# Mutations in a minibinder against Ignisphaera lipoate–protein ligase

Target, lipoate–protein ligase from Ignisphaera: MAIQLERTIRARGGKTVTIYMKISNCRILDIAITGDFFSYPEDAIERLERALALCASIACIELAIDTISRSAHLLGVEWEELKQYLVDMFRLGCQ

Starting minibinder: GNINEGNYVALRLRIGGKPYLSRIKKSEVIGNEKKLKSRLENLEEVFKEISEEELKEAVKDIIEEASKYFDKKIVVETLKEVLEEVKQ

The predicted pose of the binder on its target:
Amino acid sequence: MAIQLERTIRARGGKTVTIYMKISNCRILDIAITGDFFSYPEDAIERLERALALCASIACIELAIDTISRSAHLLGVEWEELKQYLVDMFRLGCQ
Amino acid sequence: GNINEGNYVALRLRIGGKPYLSRIKKSEVIGNEKKLKSRLENLEEVFKEISEEELKEAVKDIIEEASKYFDKKIVVETLKEVLEEVKQ
Repeated sequence: MAIQLERTIRARGGKTVTIYMKISNCRILDIAITGDFFSYPEDAIERLERALALCASIACIELAIDTISRSAHLLGVEWEELKQYLVDMFRLGCQ
Repeated sequence: GNINEGNYVALRLRIGGKPYLSRIKKSEVIGNEKKLKSRLENLEEVFKEISEEELKEAVKDIIEEASKYFDKKIVVETLKEVLEEVKQ
């Protein structure tokens, strides 16, 4: 049974991140990450979303963030904050 | 479930030769100028690091790109506010 979650979360510094996550049997089927921040280079969030697709564990999510953050930057939100938001939502959807 | 996966557009900006992107949820475009300011404030450090010529190009490019989604007058006023904050 698929669960669809959408959360708008206030980051440190007052910016917001909106995460849509579709989960079935503790596996991410679809994800969208948006907010009032910028990414550089421009495909960083798209690449992160692709890496998160079909993740079925917290370790997979953490690796995806760690991998993308080595070559990409966020302006307005920290990578560690985004990681925690994703992990928290995954736990909520996996209950 | 009828889920609309096309609910997003993007501000695509090249500033000082570097490609930046911020996604805009389409529902946020109408009547929500605060979201525009919040996004543009993130570029303050970038504005401080580039040359005056690069900044002039960036201002022009931001106005053109953001005007696809926001009223041009609002874009210009918002960008002026952000640039005043950069000046100290």

All structures and effects described here came from computational prediction and may not reflect real binding.

## Step 1: I3F

Predicted affinity for the I3F variant fell sharply relative to the starting design, the first parent. Binder I3, in the N-terminal loop, lay against target Y20, and phenylalanine reached both target Y20 and A32. However, binder Y8 lost target A32 and binder Y20 lost target F38, suggesting that the larger ring disturbed packing elsewhere.

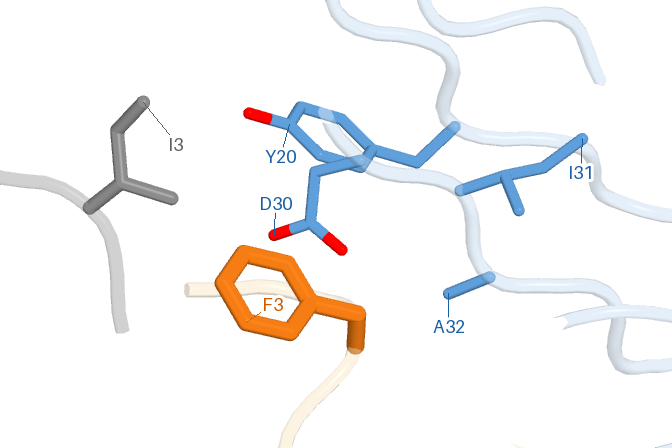
I3F near target Y20 and A32, with the old binder overlaid on the new pose (old side chain gray, new side chain orange, target residues blue). The close-ups each come from a single predicted structure, whose polar contacts are dashed; some don't hold up in repeat predictions, and the text doesn't count them.

## Step 2: K18N

For the K18N variant, modelled binding affinity declined steeply. Binder K18, in the second strand, rested on target Y40. Asparagine kept that contact and added a hydrogen bond, while binder R23 lost a backbone hydrogen bond to target T34. The contacts did not explain so large a loss, although lysine's longer chain may cover an aromatic ring better.

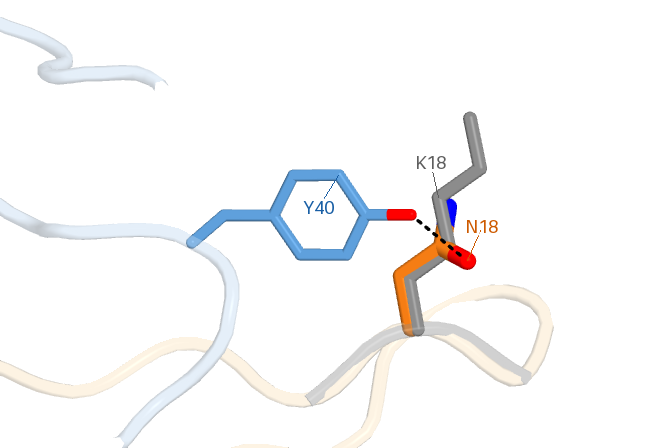
K18N beside target Y40.

## Step 3: L13E/K18Y

The predicted outcome of L13E/K18Y for engagement of the target was a large loss, and the binder could not be placed reliably. In the parent, L13 of the first strand contacted target F38 and K18 contacted target Y40. A carboxylate would be a poor partner for the nonpolar F38 ring, but the two mutations' effects could not be separated.

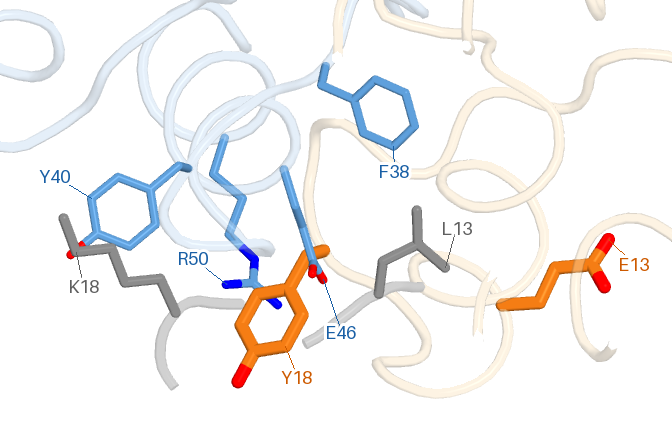
L13E/K18Y overlaid on the parent's pose, with target F38, Y40, E46 and R50.

## Step 4: L43P

Predicted affinity dropped far below the parent's with L43P, and no dependable binding mode emerged. Binder L43 extended from the first helix to target F38. Proline is shorter and lacks the amide hydrogen needed for helical hydrogen bonding, so it probably compromised both the hydrophobic contact and the helix.

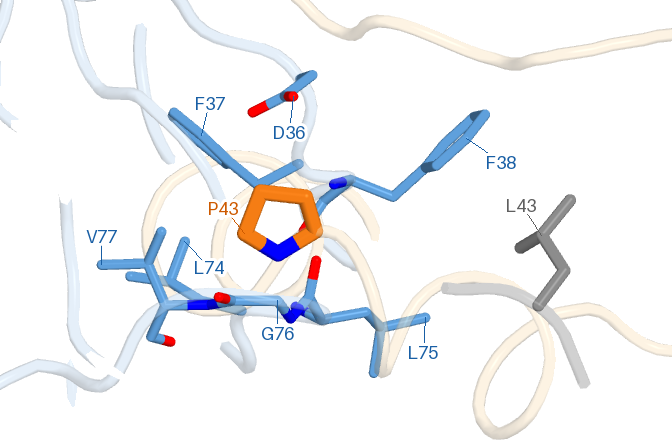
L43P overlaid on the parent's pose, near target D36, F37, F38 and L75.

## Step 5: S22W

For the S22W variant, computed affinity declined markedly. Binder S22, in the second strand, hydrogen-bonded to the backbone of target F37 and touched target F38. Tryptophan still touched F38 but bonded to the backbone of target G35 instead. Binder L11 lost target F38 and binder P19 lost target P41, consistent with an indole too bulky for this site.

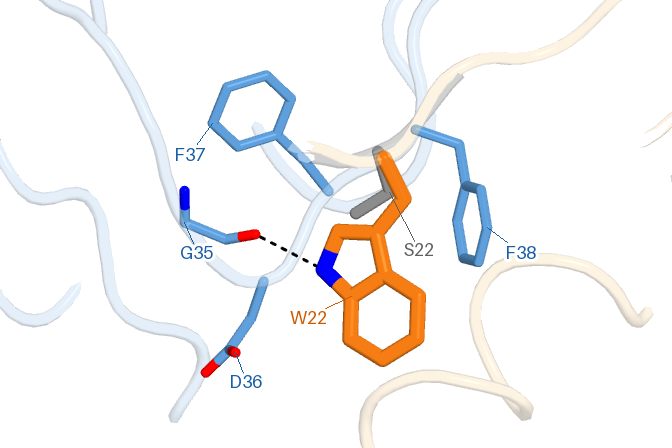
S22W beside target G35, D36, F37 and F38.

## Step 6: R39W

R39W produced essentially no change in predicted engagement of the target and was not retained. Binder R39, in the first helix, touched target D36 and hydrogen-bonded to the backbone of target G35. Tryptophan gave up that bond but contacted both D36 and target F38. Binder S22, R23 and I24 made new contacts with target G35, while binder R23 and S38 lost backbone hydrogen bonds to target T34 and K15, respectively. These changes may have offset one another.

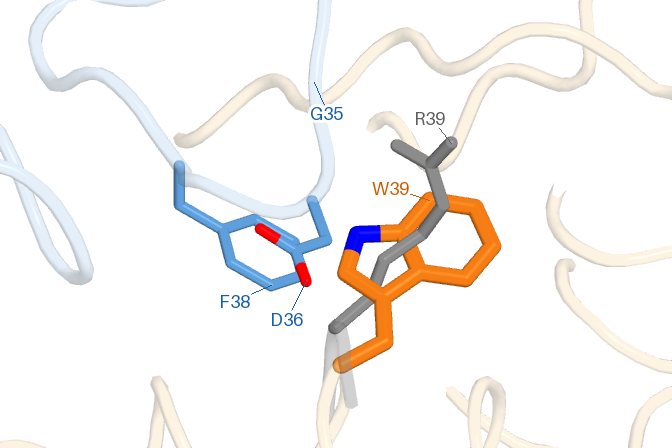
R39W with target G35, D36 and F38.

## Step 7: R39M

Predicted affinity for the R39M variant rose, and it became the parent. Methionine kept arginine's contact with target D36 but not its hydrogen bond to target G35. That glycine instead formed hydrogen bonds with binder S22 and the backbone of binder R23, and touched binder I24. Tryptophan had allowed the same rearrangement without benefit, so these contacts alone did not explain the gain. The slimmer, flexible methionine may have fitted more easily.

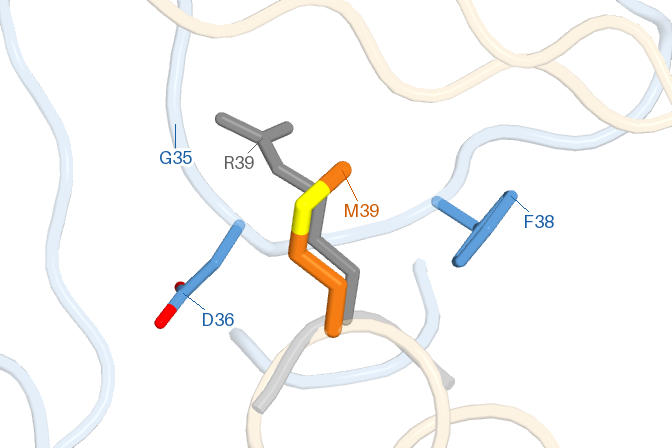
R39M with target G35, D36 and F38.

## Step 8: S38Y

For the S38Y variant, predicted affinity held roughly steady, and the R39M parent was kept. Binder S38, in the first helix, hydrogen-bonded to target K15 and D36. Tyrosine lay against target G13 and G14 instead. Binder E41 lost its salt bridge to target K15, while binder E28 gained a hydrogen bond to target T16. The new contacts apparently compensated for the old.

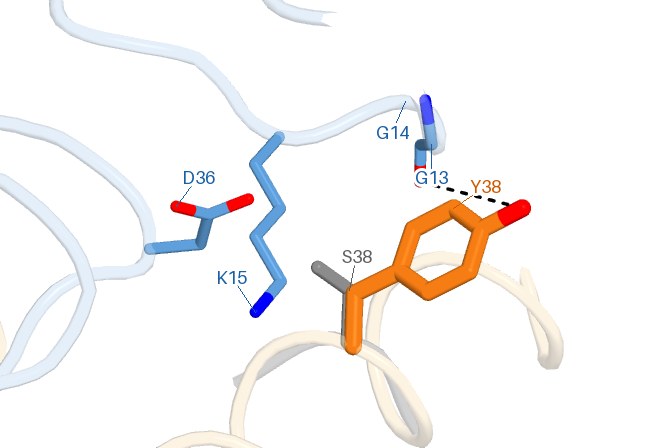
S38Y near target G13, G14, K15 and D36.

## Step 9: K18L/R23Y

The computed outcome of K18L/R23Y for target engagement was a severe loss. Both second-strand positions nevertheless kept their contacts: L18 lay on target Y40, and Y23 touched target T34 and paired with the backbone of target G35. The contacts therefore offered no explanation. Removing positive charge near an acidic surface might have mattered, but neither mutation was examined alone.

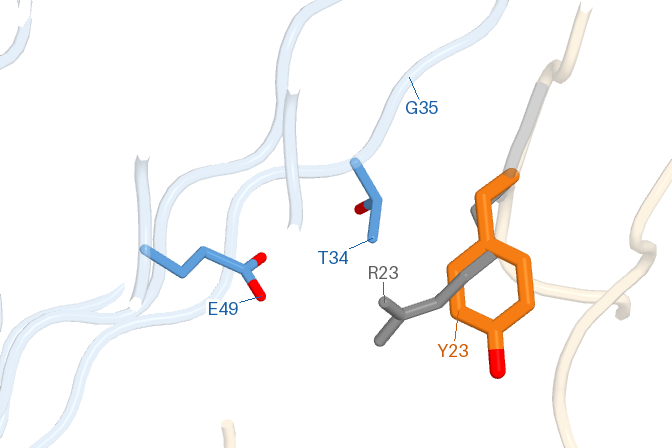
R23Y, from the double mutant, with target T34, G35 and E49.

## Step 10: G1N

Predicted affinity for the G1N variant stayed about the same, and the mutation was not carried forward. Glycine and asparagine both merely grazed target D30, as might be expected of a peripheral chain terminus. Binder R23 lost its side-chain contact with target T34 at little apparent cost.

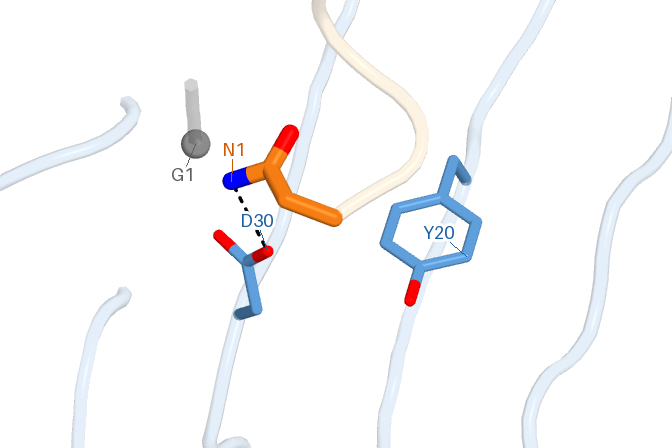
G1N near target Y20 and D30, with the old binder overlaid on the new pose.

## Step 11: K35Y

For the K35Y variant, modelled affinity declined. Binder K35, in the first helix, formed a salt bridge with target D36 and a hydrogen bond with target T16. Tyrosine replaced these with hydrogen bonds to the backbone of target G35 and D36, and binder I24 lost contact with both residues. The ring may have displaced I24 while leaving the aspartate without its charged partner.

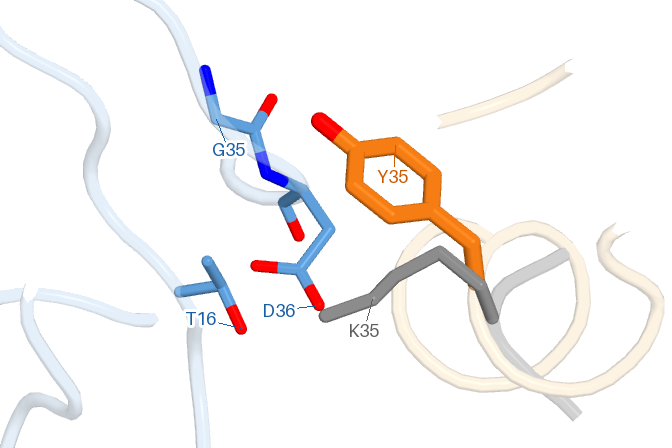
K35Y with target T16, G35 and D36.

## Step 12: I3T/L11R

The outcome of I3T/L11R was a large predicted loss of engagement, with no trustworthy model of the complex. In the parent, I3 contacted target A32, and L11 of the first strand contacted target F38. Both mutations made nonpolar contact sites more polar. Placing a charge beside F38 was a plausible cause, although I3T could also have contributed.

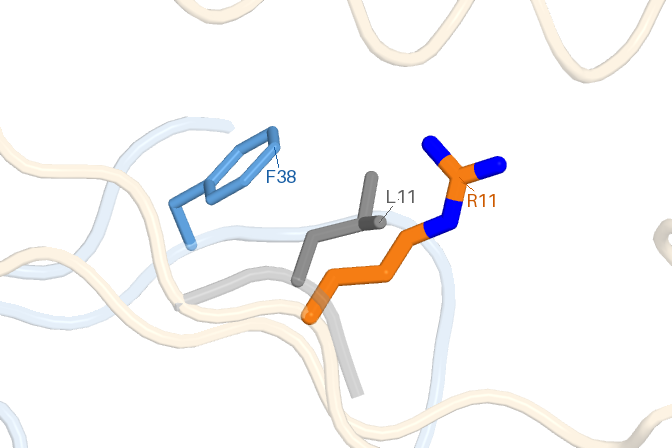
L11R, from the double mutant, with target F38.

## Step 13: L21Y/K25H

Predicted affinity for the L21Y/K25H variant went down. In the binder's second strand, Y21 preserved leucine's backbone hydrogen bonds with target S39 and its contact with target E42. H25, by contrast, lost lysine's salt bridge to target E6 and found no stable partner, making it the likelier source of the decline.

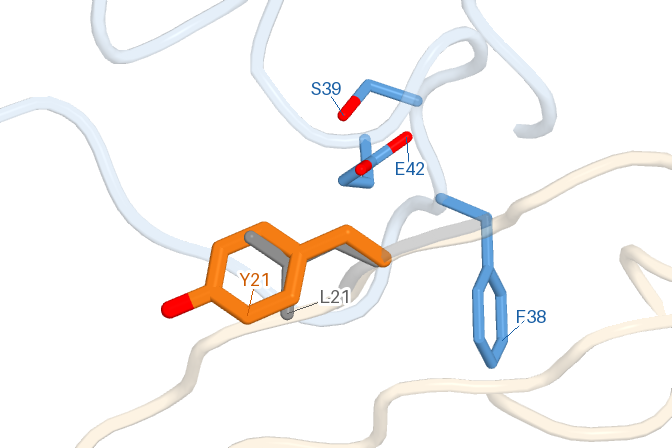
L21Y, from the double mutant, with target F38, S39 and E42.

## Step 14: K25H

For K25H alone, computed affinity declined steeply. The salt bridge to target E6 again disappeared with nothing in its place. Histidine is shorter than lysine and mostly uncharged at neutral pH, which probably made it a poor partner for the glutamate. The milder loss in step 13 suggested that L21Y had partly compensated.

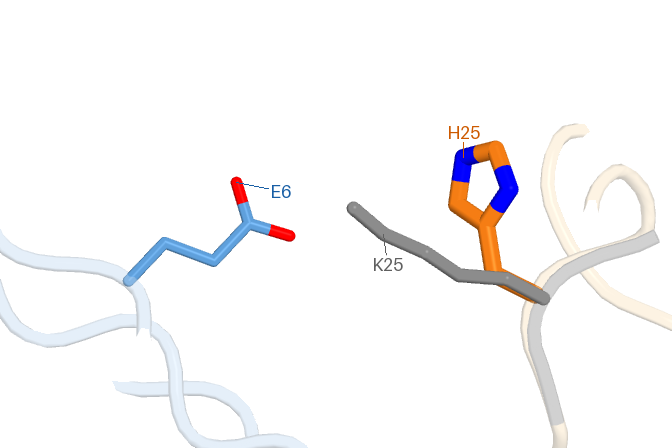
K25H and target E6.

## Step 15: S22R

The predicted outcome of S22R for target engagement was a heavy loss, and the binder's position became uncertain. In the parent, the small S22 side chain sat against target F38 while the residue hydrogen-bonded to the backbone of target G35 and F37. Arginine, like tryptophan, was probably too large for this space.

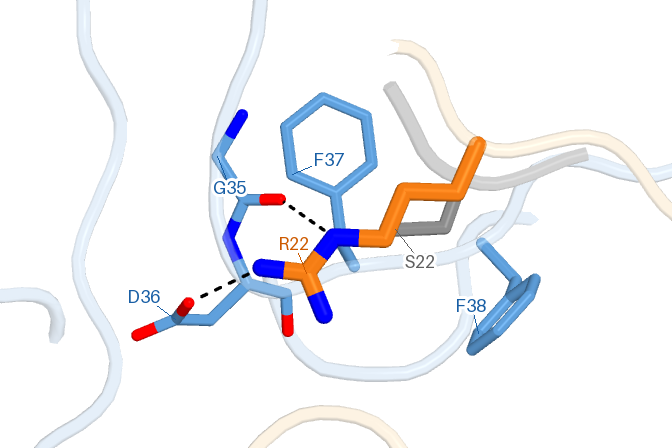
S22R with target G35, D36, F37 and F38.

## Step 16: L21Q/N42S

Predicted affinity for the L21Q/N42S variant went up, and both mutations joined R39M in the parent. Binder Q21 kept the strand pairing with target S39 and added a hydrogen bond to the backbone of target E42, which a leucine side chain cannot make.

In the first helix, S42 retained asparagine's bond to the backbone of target D36 and its contact with target L75. It lost target G76 but hydrogen-bonded to target K15. Binder Y20 also regained target F38, although binder E41 lost its salt bridge to target K15. Either mutation, or both, could have produced the gain.

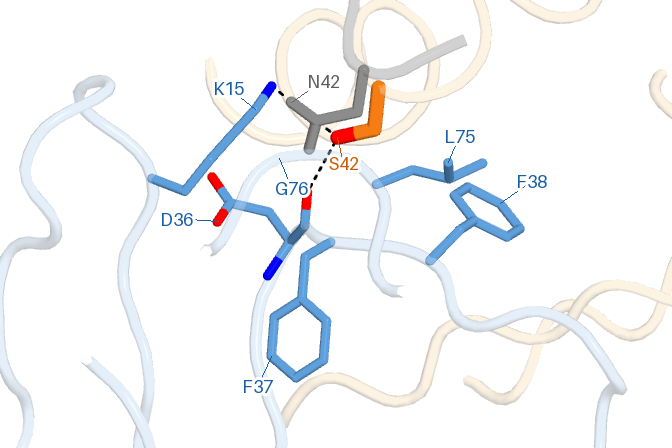
N42S, from the double mutant, near target K15, D36, L75 and G76.

## Step 17: S22V/K25L

For the S22V/K25L variant, modelled affinity declined, so the parent was kept. Binder V22 touched target D36, F37 and F38 but lacked serine's hydrogen bonds to the target backbone. Binder L25 lay against target T18 and T34 instead of pairing with target E6. Added nonpolar contact apparently did not make up for the lost polar interactions, though the share of each mutation was unresolved.

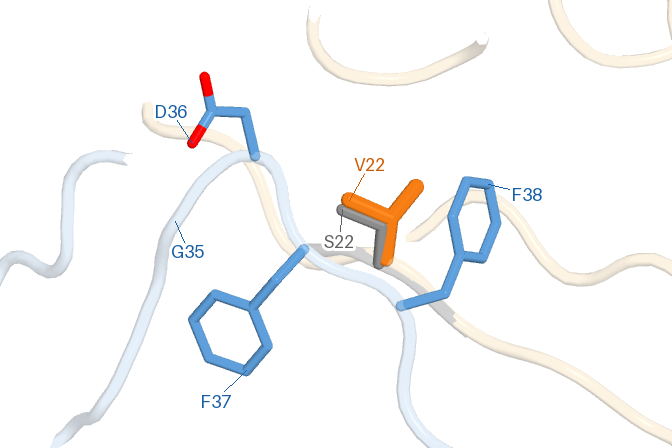
S22V, from the double mutant, with target G35, D36, F37 and F38.

## Final design and interface preferences

The best design, L21Q/R39M/N42S, had a confidently modelled interface and was predicted to bind far better than the starting design.

Final sequence: GNINEGNYVALRLRIGGKPYQSRIKKSEVIGNEKKLKSMLESLEEVFKEISEEELKEAVKDIIEEASKYFDKKIVVETLKEVLEEVKQ

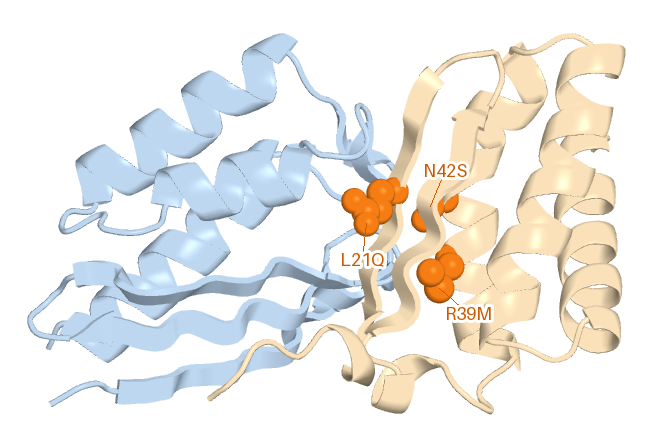
The final complex, with the target in pale blue, the binder in pale orange and the L21Q, R39M and N42S side chains as orange spheres.

The predictions favored a binder whose second strand paired with the target backbone, through P19 with target E42, Q21 with target S39 and R23 with target G35. Hydrophobic binder residues L11, L13, Y20 and L43 surrounded target F38. Variants carrying a charge at position 11 or 13, each alongside another mutation, or proline at 43 lost a reliable binding mode.

Binder position 22 favored a small hydrogen-bonding residue, with serine preferred to tryptophan or arginine. Lysine was favored at 25, opposite target E6, and at 35, opposite target D36. Every variant that replaced binder K18, which lay on target Y40, also fared much worse.

The predicted gains came from flexible, uncharged methionine at binder position 39 and from glutamine at 21 combined with serine at 42. Positions 1 and 38 tolerated the substitutions tried. Overall, the models favored preserving hydrogen bonds to the target backbone and the lysine salt bridges, and avoiding aromatic bulk at binder positions 3, 22 and 35, even where it created new contacts.